The binder covered a largely helical surface of its target, a Rap1a/Tai family immunity protein from Gammaproteobacteria. One stretch of this surface offered leucine, alanine and valine side chains, and another a tyrosine and a phenylalanine, with polar residues among them.

Target sequence: MRISKIILILVLSFSPFIHAEKTISISNGFVSGNTFIALDTVGKNIYSQGVIDGMLIAPMYGAPKLNLAVLEQCTKGMTGKQLVAIFNKYLKSNPEIWHESMHTIIYRAMFEACNSYAN

Starting minibinder, 73 residues: QFSPGMTADEQVVFELAGFANFFKRNGYKDPELFREGIELAEGVAKDNPANPELRAKALARRDKFRELLRKAQ

Predicted complex (target, then binder):
């Protein structure tokens, strides 16, 4: 009887668990850039404020507080109209990404807007 | 900026540079935020032993947050 053959089979069965757990797929979300562009003004305002509100509570879901500190300070006093203007400008400047998820486009737009100030 | 093909750890290092500059420009004195920046940067360095360029960038970001922390205490 070959116990070593059984042990080898069991070791091979456990190898798949070493897949990288650090690779995280970002959800596609509910809205693309193309869908956002087609929304009317009310829809753009409501969606944009909803996404930003969700980002502002991200630390409650384990996200780093660094992102909240920057986003909260940067958006202080902004209206939905101003948020939409920032996103429209970013979309207009980047037509190659209109097919991507709008919530990821918003993150990039806000990162650029917040971190481009040399104040 | 965020590029196609940028890994999660490359994105963290890119973001930490922007955040450190934002905190410096806006006069933040928040030791807990700066300790978080140090920990994230050290995590990237630890997790990428075979990527010396990324490790060097991560450690540079850690050092920026260490200086912010020193000035905030």
């Amino acid at each position: 009887m070959r116990i070593s053959k059984i042990i080898l089979i069991l070791v091979l069965s456990f190898s798949p668990f070493i897949h990288a757990e650090k690779t995280i797929s970002i959800s596609n979300g509910f809205v693309s850039g193309n869908t956002f562009i087609a929304l009317d003004t009310v829809g753009k305002n409501i969606y944009s404020q909803g996404v930003i509100d969700g980002m502002l509570i991200a630390p409650m879901y384990g996200a780093p507080k660094l992102n909240l500190a920057v986003l909260e300070q940067c958006t202080k006093g902004m209206t939905g109209k101003q948020l939409v203007a920032i996103f429209n400008k970013y979309l207009k400047s980047n037509p190659e990404i209109w097919h991507e998820s709008m919530h990821t486009i918003i993150y990039r737009a806000m990162f650029e807007a917040c971190n481009s100030y040399a104040n | 900026q965020f590029s196609p093909g940028m890994t999660a750890d490359e994105q963290v290092v890119f973001e930490l540079a922007g955040f450190a500059n934002f905190f410096k420009r806006n006069g933040y004195k928040d030791p807990e935020l700066f300790r978080e920046g140090i920990e994230l940067a050290e995590g990237v360095a630890k997790d990428n032993p075979a990527n010396p360029e990324l490790r060097a960038k991560a450690l540079a970001r850690r050092d920026k947050f260490r200086e912010l922390l020193r000035k905030a205490q």

All structures and binding effects here were computed, and experiments might show something different.

The binder's first helix lay across both stretches, which ran from target Pro64 to Cys74 and from Tyr107 to Asn119, while its second helix ran past target Pro64, Lys65 and Leu66. Each step made substitutions in the reference, meaning the best design so far, which at first was the starting design.

## Step 1: E15R/F65R

As a variant of the reference, E15R/F65R was predicted to be a much weaker binder. Binder Glu15, in the first helix, had hydrogen-bonded to target Tyr107 and lain against Phe111, while binder Phe65, in the third, had touched target Leu66. The variant could not be placed reliably. Reversing one charge and bringing another beside a leucine could each have been costly.

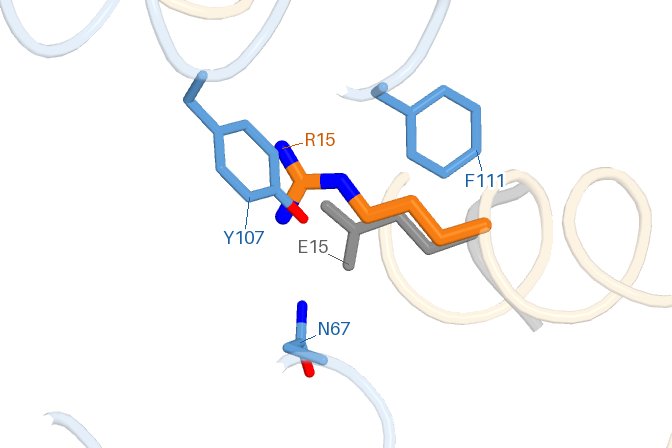
E15R laid onto the earlier pose near target Asn67, Tyr107 and Phe111, with the old side chain gray, the new one orange and target residues blue. Only one of the repeated predictions is pictured each time, with dashes for its possible hydrogen bonds; the description keeps to bonds found in a majority of the models.

## Step 2: E36D

E36D gave a worse binder in the prediction. Binder Glu36, in the second helix, had rested against target Pro64, Lys65 and Leu66 and hydrogen-bonded to the backbone of the last two. Aspartate kept the charge but held no steady contact, probably because it was one methylene too short. A new hydrogen bond from binder Arg25 to the backbone of target Cys114 did not compensate.

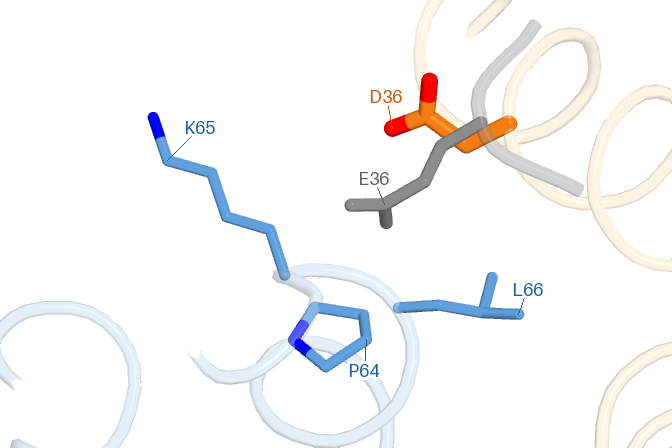
E36D beside target Pro64, Lys65 and Leu66.

## Step 3: G37T

With G37T, affinity for the target was expected to decrease. Binder Gly37, in the second helix, had only grazed target Leu66, and the threonine variant had no dependable pose. A branched side chain may have crowded a space that glycine left open.

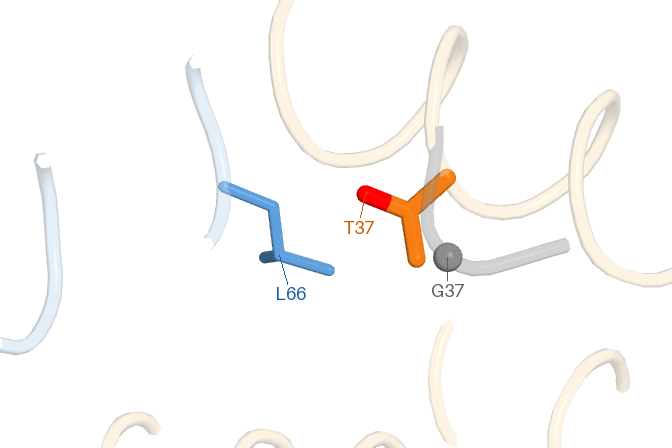
G37T beside target Leu66.

## Step 4: F19N

The F19N variant was modelled as a weaker binder than the reference. From the first helix, binder Phe19 had spanned target Leu66, Asn67, Val70 and Phe111. Asparagine retained Val70 and hydrogen-bonded to Asn67, as binder Glu15 now did too, but lost Leu66 and Phe111. The new polar bonds apparently could not replace a ring that covered nonpolar surface on both stretches.

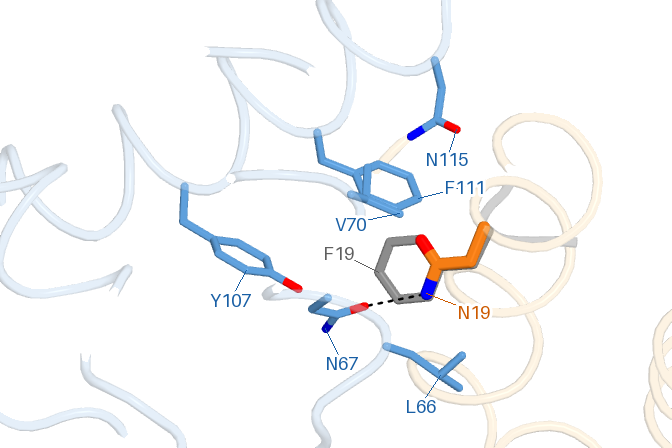
F19N among target Leu66, Asn67, Val70 and Phe111.

## Step 5: E36V

E36V made a far worse binder, by prediction. Valine had no side-chain group to reproduce the hydrogen bonds from binder Glu36 to the backbone of target Lys65 and Leu66, and no reliable pose emerged. Together with the aspartate result, this suggested a need for both a carboxylate and the length to deliver it.

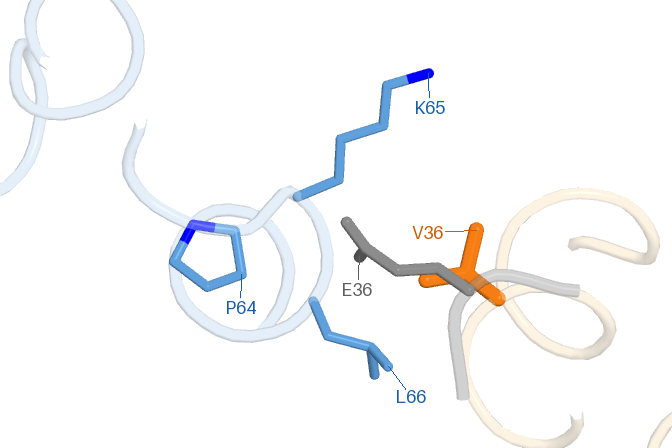
E36V near target Pro64, Lys65 and Leu66.

## Step 6: V12A/F14V

With V12A/F14V, predicted affinity increased, and this design became the reference. In the binder's first helix, position 12 had no steady target contact before or after, and Val14 touched target Phe111 as Phe14 had. Elsewhere, binder Glu32 gained a salt bridge with target Lys65. The local contacts did not explain the improvement, and neither substitution could be credited alone.

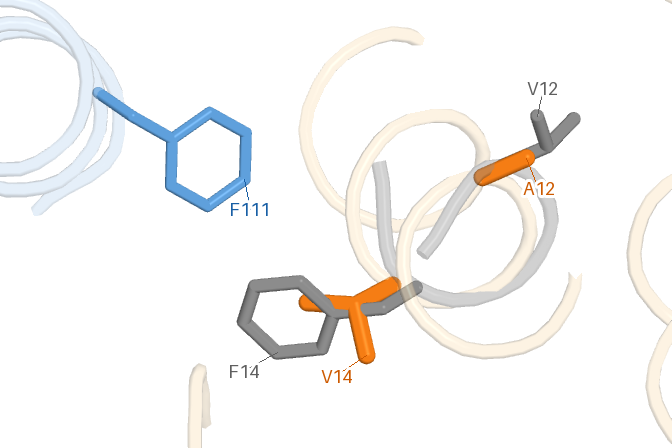
V12A/F14V with target Phe111.

## Step 7: F65H

As a variant of the new reference, F65H was computed to bind more weakly. Binder Phe65 had leaned on target Leu66, whereas histidine hardly reached it, and binder Leu33 also lost its contact with that leucine. The smaller, more polar ring probably loosened the nonpolar cluster around Leu66.

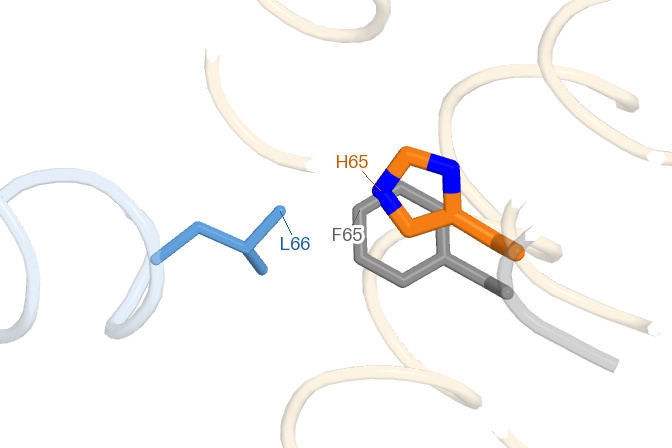
F65H beside target Leu66.

## Step 8: E15M

E15M yielded a much worse predicted binder. Methionine offered a flexible chain of similar size to binder Glu15, but no carboxylate for the hydroxyl of target Tyr107. The complex could not be modelled with confidence, suggesting that nonpolar contact with Tyr107 and Phe111 was insufficient here.

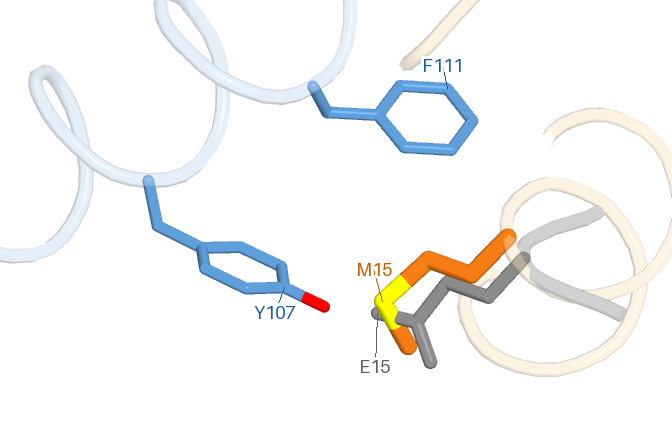
E15M near target Tyr107 and Phe111.

## Step 9: E15W

With E15W, affinity was expected to fall sharply. Tryptophan might have seemed a natural partner for target Tyr107 and Phe111, but it left the binder without a trustworthy pose. Arginine (in a pair), methionine and tryptophan had now all fared badly at binder position 15, and loss of the glutamate's hydrogen bond was the simplest shared explanation.

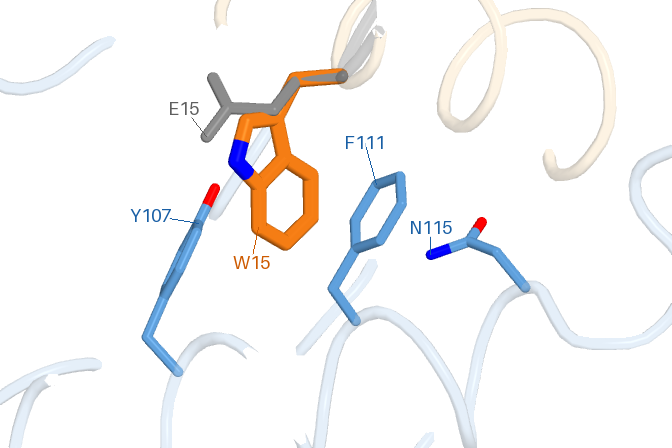
E15W laid onto the earlier pose, with target Tyr107, Phe111 and Asn115.

## Step 10: F2E/L33W

The F2E/L33W variant was predicted to bind far more weakly than the reference. Binder Phe2, in the opening loop, had lain on target Arg108 and Phe111, and binder Leu33, in the second helix, on target Lys65, Leu66 and Ala69. The variant's placement was uncertain. Either the lost ring at position 2 or the extra bulk at 33 could have been responsible.

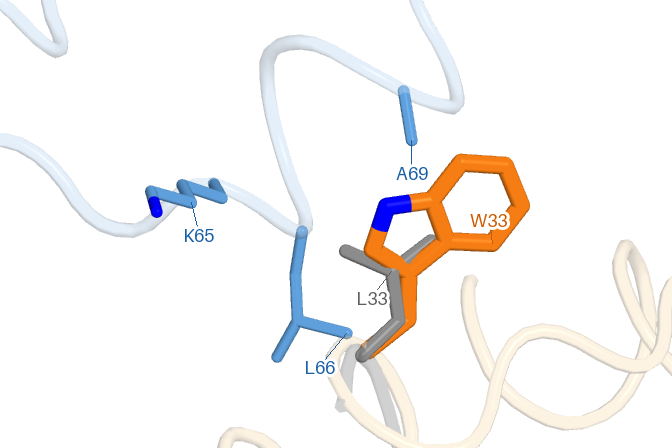
L33W laid onto the earlier pose, with target Lys65, Leu66 and Ala69.

## Step 11: L16T/E36D

L16T/E36D came out of the computation as a far worse binder, with no settled pose. Binder Leu16, in the first helix, had only brushed target Leu66, while shortening binder Glu36 had earlier removed its bonds to the target backbone. Threonine, which suits helices less well than leucine, may have added to the damage, although it was never tried alone.

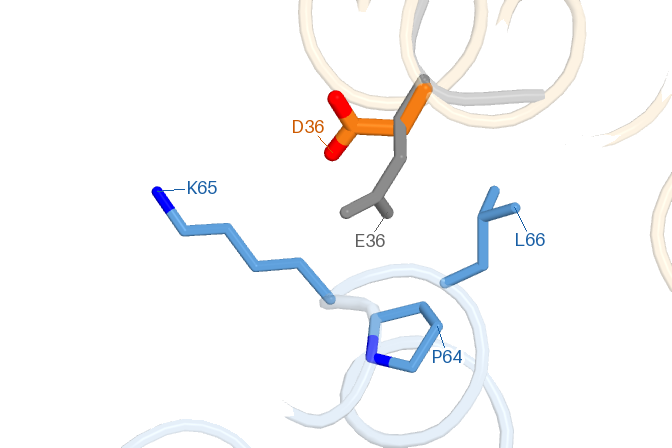
E36D laid onto the earlier pose, with target Pro64, Lys65 and Leu66.

## Step 12: G18A

With G18A, modelled affinity rose, and the substitution joined V12A/F14V in the reference. Binder Gly18, in the first helix, had made only glancing contact with target Phe111, Asn115 and Ala118. Alanine settled against Phe111 and Asn115. Its methyl group probably filled a small gap, and may also have steadied the helix, since alanine favors helical structure more than glycine does.

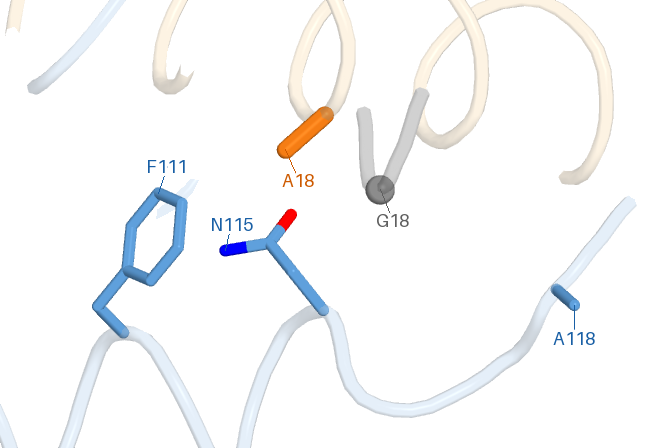
G18A beside target Phe111, Asn115 and Ala118.

## Step 13: A18G/A50D

Relative to that reference, A18G/A50D was a weaker predicted binder. Restoring binder Gly18 left only faint contact with target Phe111 and Asn115, and binder Arg25 lost its contact with target Tyr117. Position 50, in a binder loop, had no steady contact as either residue. The result fitted the value of the methyl at 18, though an effect of Asp50 could not be excluded.

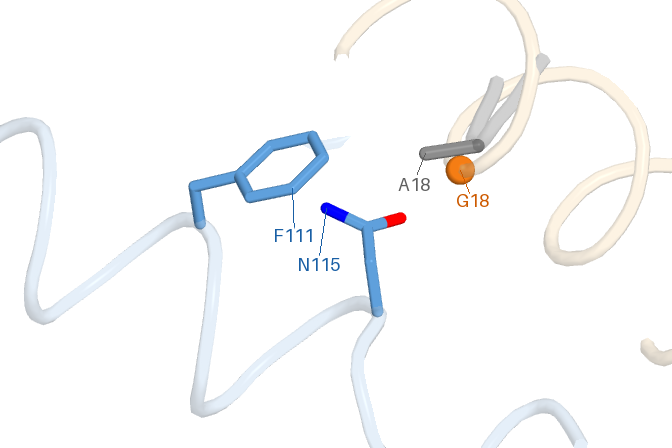
A18G beside target Phe111 and Asn115.

## Step 14: F2W

F2W produced a worse binder in the model. Binder Phe2 had touched target Tyr107, Arg108 and Phe111, whereas tryptophan kept the aromatic partners and lost Arg108. The larger ring system seemed to fit this patch less well, so being aromatic was apparently not enough.

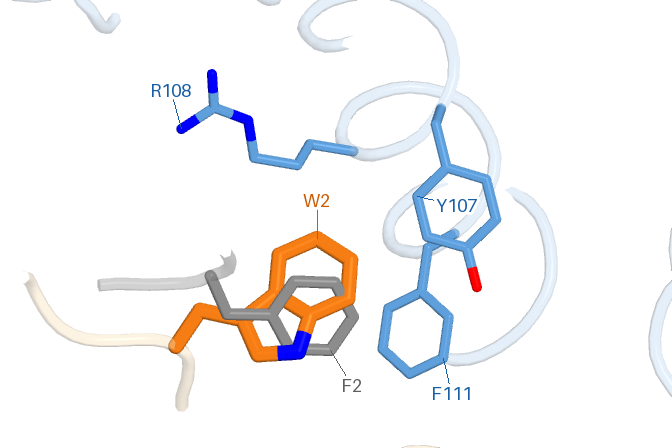
F2W with target Tyr107, Arg108 and Phe111, the old binder laid onto the new pose.

## Step 15: F19H

With F19H, affinity was predicted to drop. In this reference, binder Phe19 contacted target Asn67, Val70 and Phe111, while histidine contacted Leu66, Asn67 and Val70. Binder Arg25 also shifted from target Tyr117 to Asn119. Like asparagine before it, histidine lost Phe111, which pointed to the importance of a nonpolar ring reaching that residue.

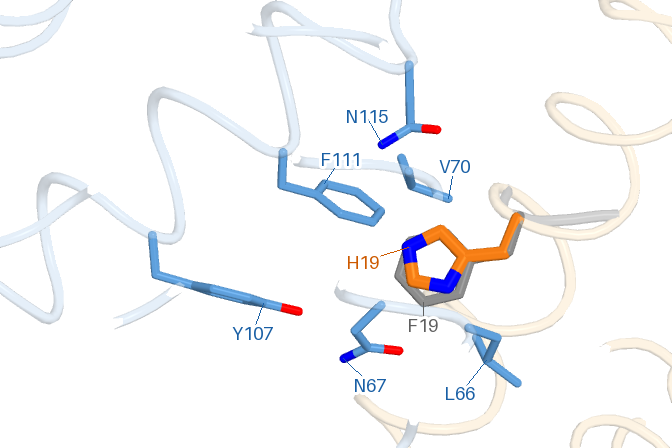
F19H among target Leu66, Asn67, Val70 and Phe111.

## Step 16: Y28F

As a variant of the reference, Y28F was predicted to be a stronger binder, and it was carried forward. Binder Tyr28, in the loop after the first helix, had merely skimmed target Ala69 and Gln73. Phenylalanine rested against Gln73. Removing the hydroxyl may have let the ring sit closer without the cost of stripping water from a polar group.

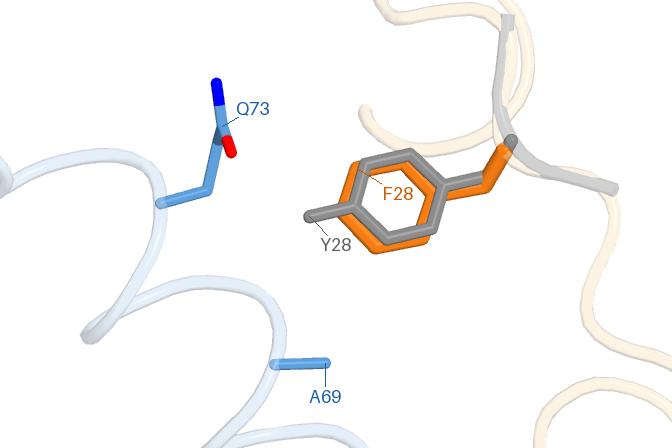
Y28F beside target Ala69 and Gln73.

## Step 17: F19H/F28I

F19H/F28I gave a worse computed binder. Binder His19 kept target Asn67 and Val70 but lost Leu66 and Phe111, and binder Ile28 scarcely reached target Gln73. F19H had already been unfavorable alone, so the share due to isoleucine remained unclear, although its shorter reach offered a plausible further cost.

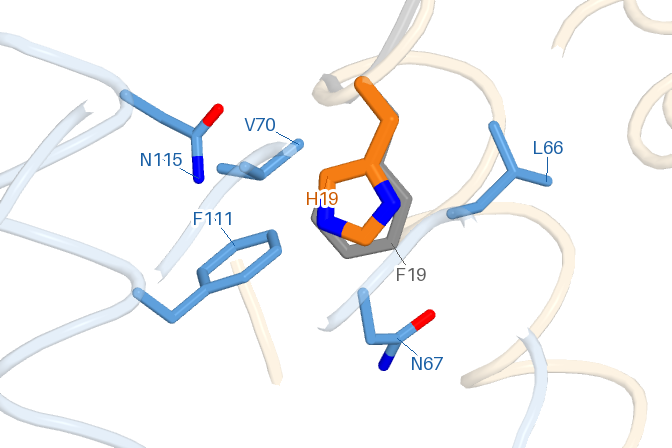
F19H with target Leu66, Asn67, Val70 and Phe111, the old binder laid onto the new pose.

## Step 18: A18F/F19H

With A18F/F19H, affinity was expected to decrease greatly. Binder Phe18 added target Val70 and Cys114 to alanine's partners, Phe111 and Asn115. However, binder His19 and Glu15 were no longer in contact with target Phe111, and binder Leu33 lost target Leu66. The bulky ring may have displaced its neighbors and compounded the cost of histidine, though A18F was not tried alone.

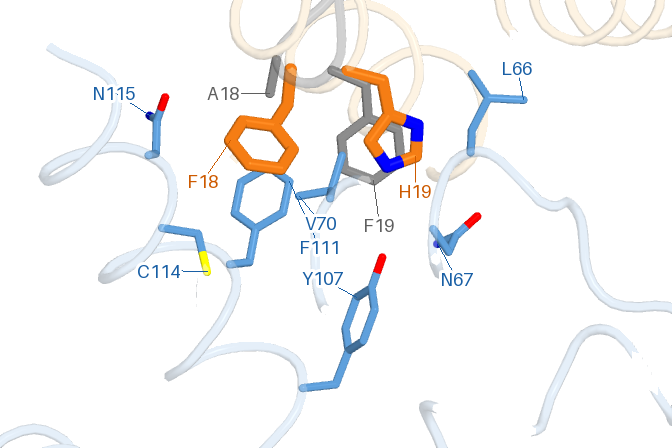
A18F/F19H among target Leu66, Val70, Phe111, Cys114 and Asn115.

## The final design and what the target favored

The best design came from step 16 and carried V12A/F14V/G18A/Y28F. It was predicted to bind far better than the starting design, and its interface was modelled with confidence.

Final sequence: QFSPGMTADEQAVVELAAFANFFKRNGFKDPELFREGIELAEGVAKDNPANPELRAKALARRDKFRELLRKAQ

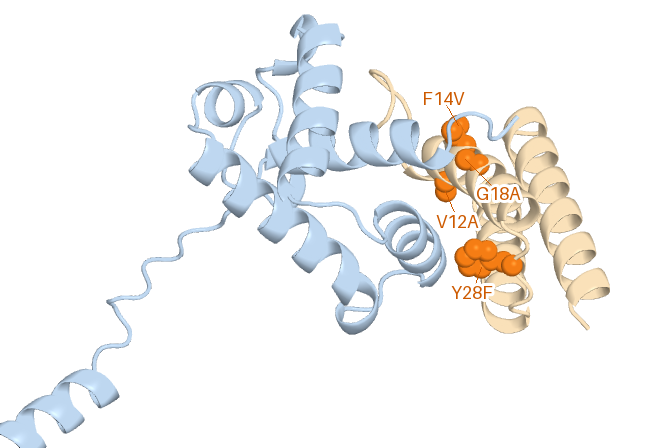
The whole final complex, with the target pale blue, the binder pale orange and side chains that differ from the start as orange spheres.

The predictions favored a nonpolar interface held by two binder glutamates. Glu15 hydrogen-bonded to target Tyr107, and Glu36 to the backbone of target Lys65 and Leu66, at the start of a helix, where free amide groups typically suit a carboxylate. Binder Phe19 bridged target Leu66, Val70 and Phe111, binder Phe2 covered target Tyr107, Arg108 and Phe111, and binder Leu33 and Phe65 helped enclose target Leu66. Binder Phe22, Phe23, Arg25 and Leu40 also made contact but were never varied.

Around this core, the predictions favored alanine at binder position 18, phenylalanine at 28, glycine over threonine at 37, and Ala12 with Val14 as a pair. They argued against replacing either glutamate, even with aspartate at 36, against polar side chains at 19 or 65, and against tryptophan at 2. Bulky rings at 18 and 33 also looked best avoided, although that evidence came only from paired substitutions.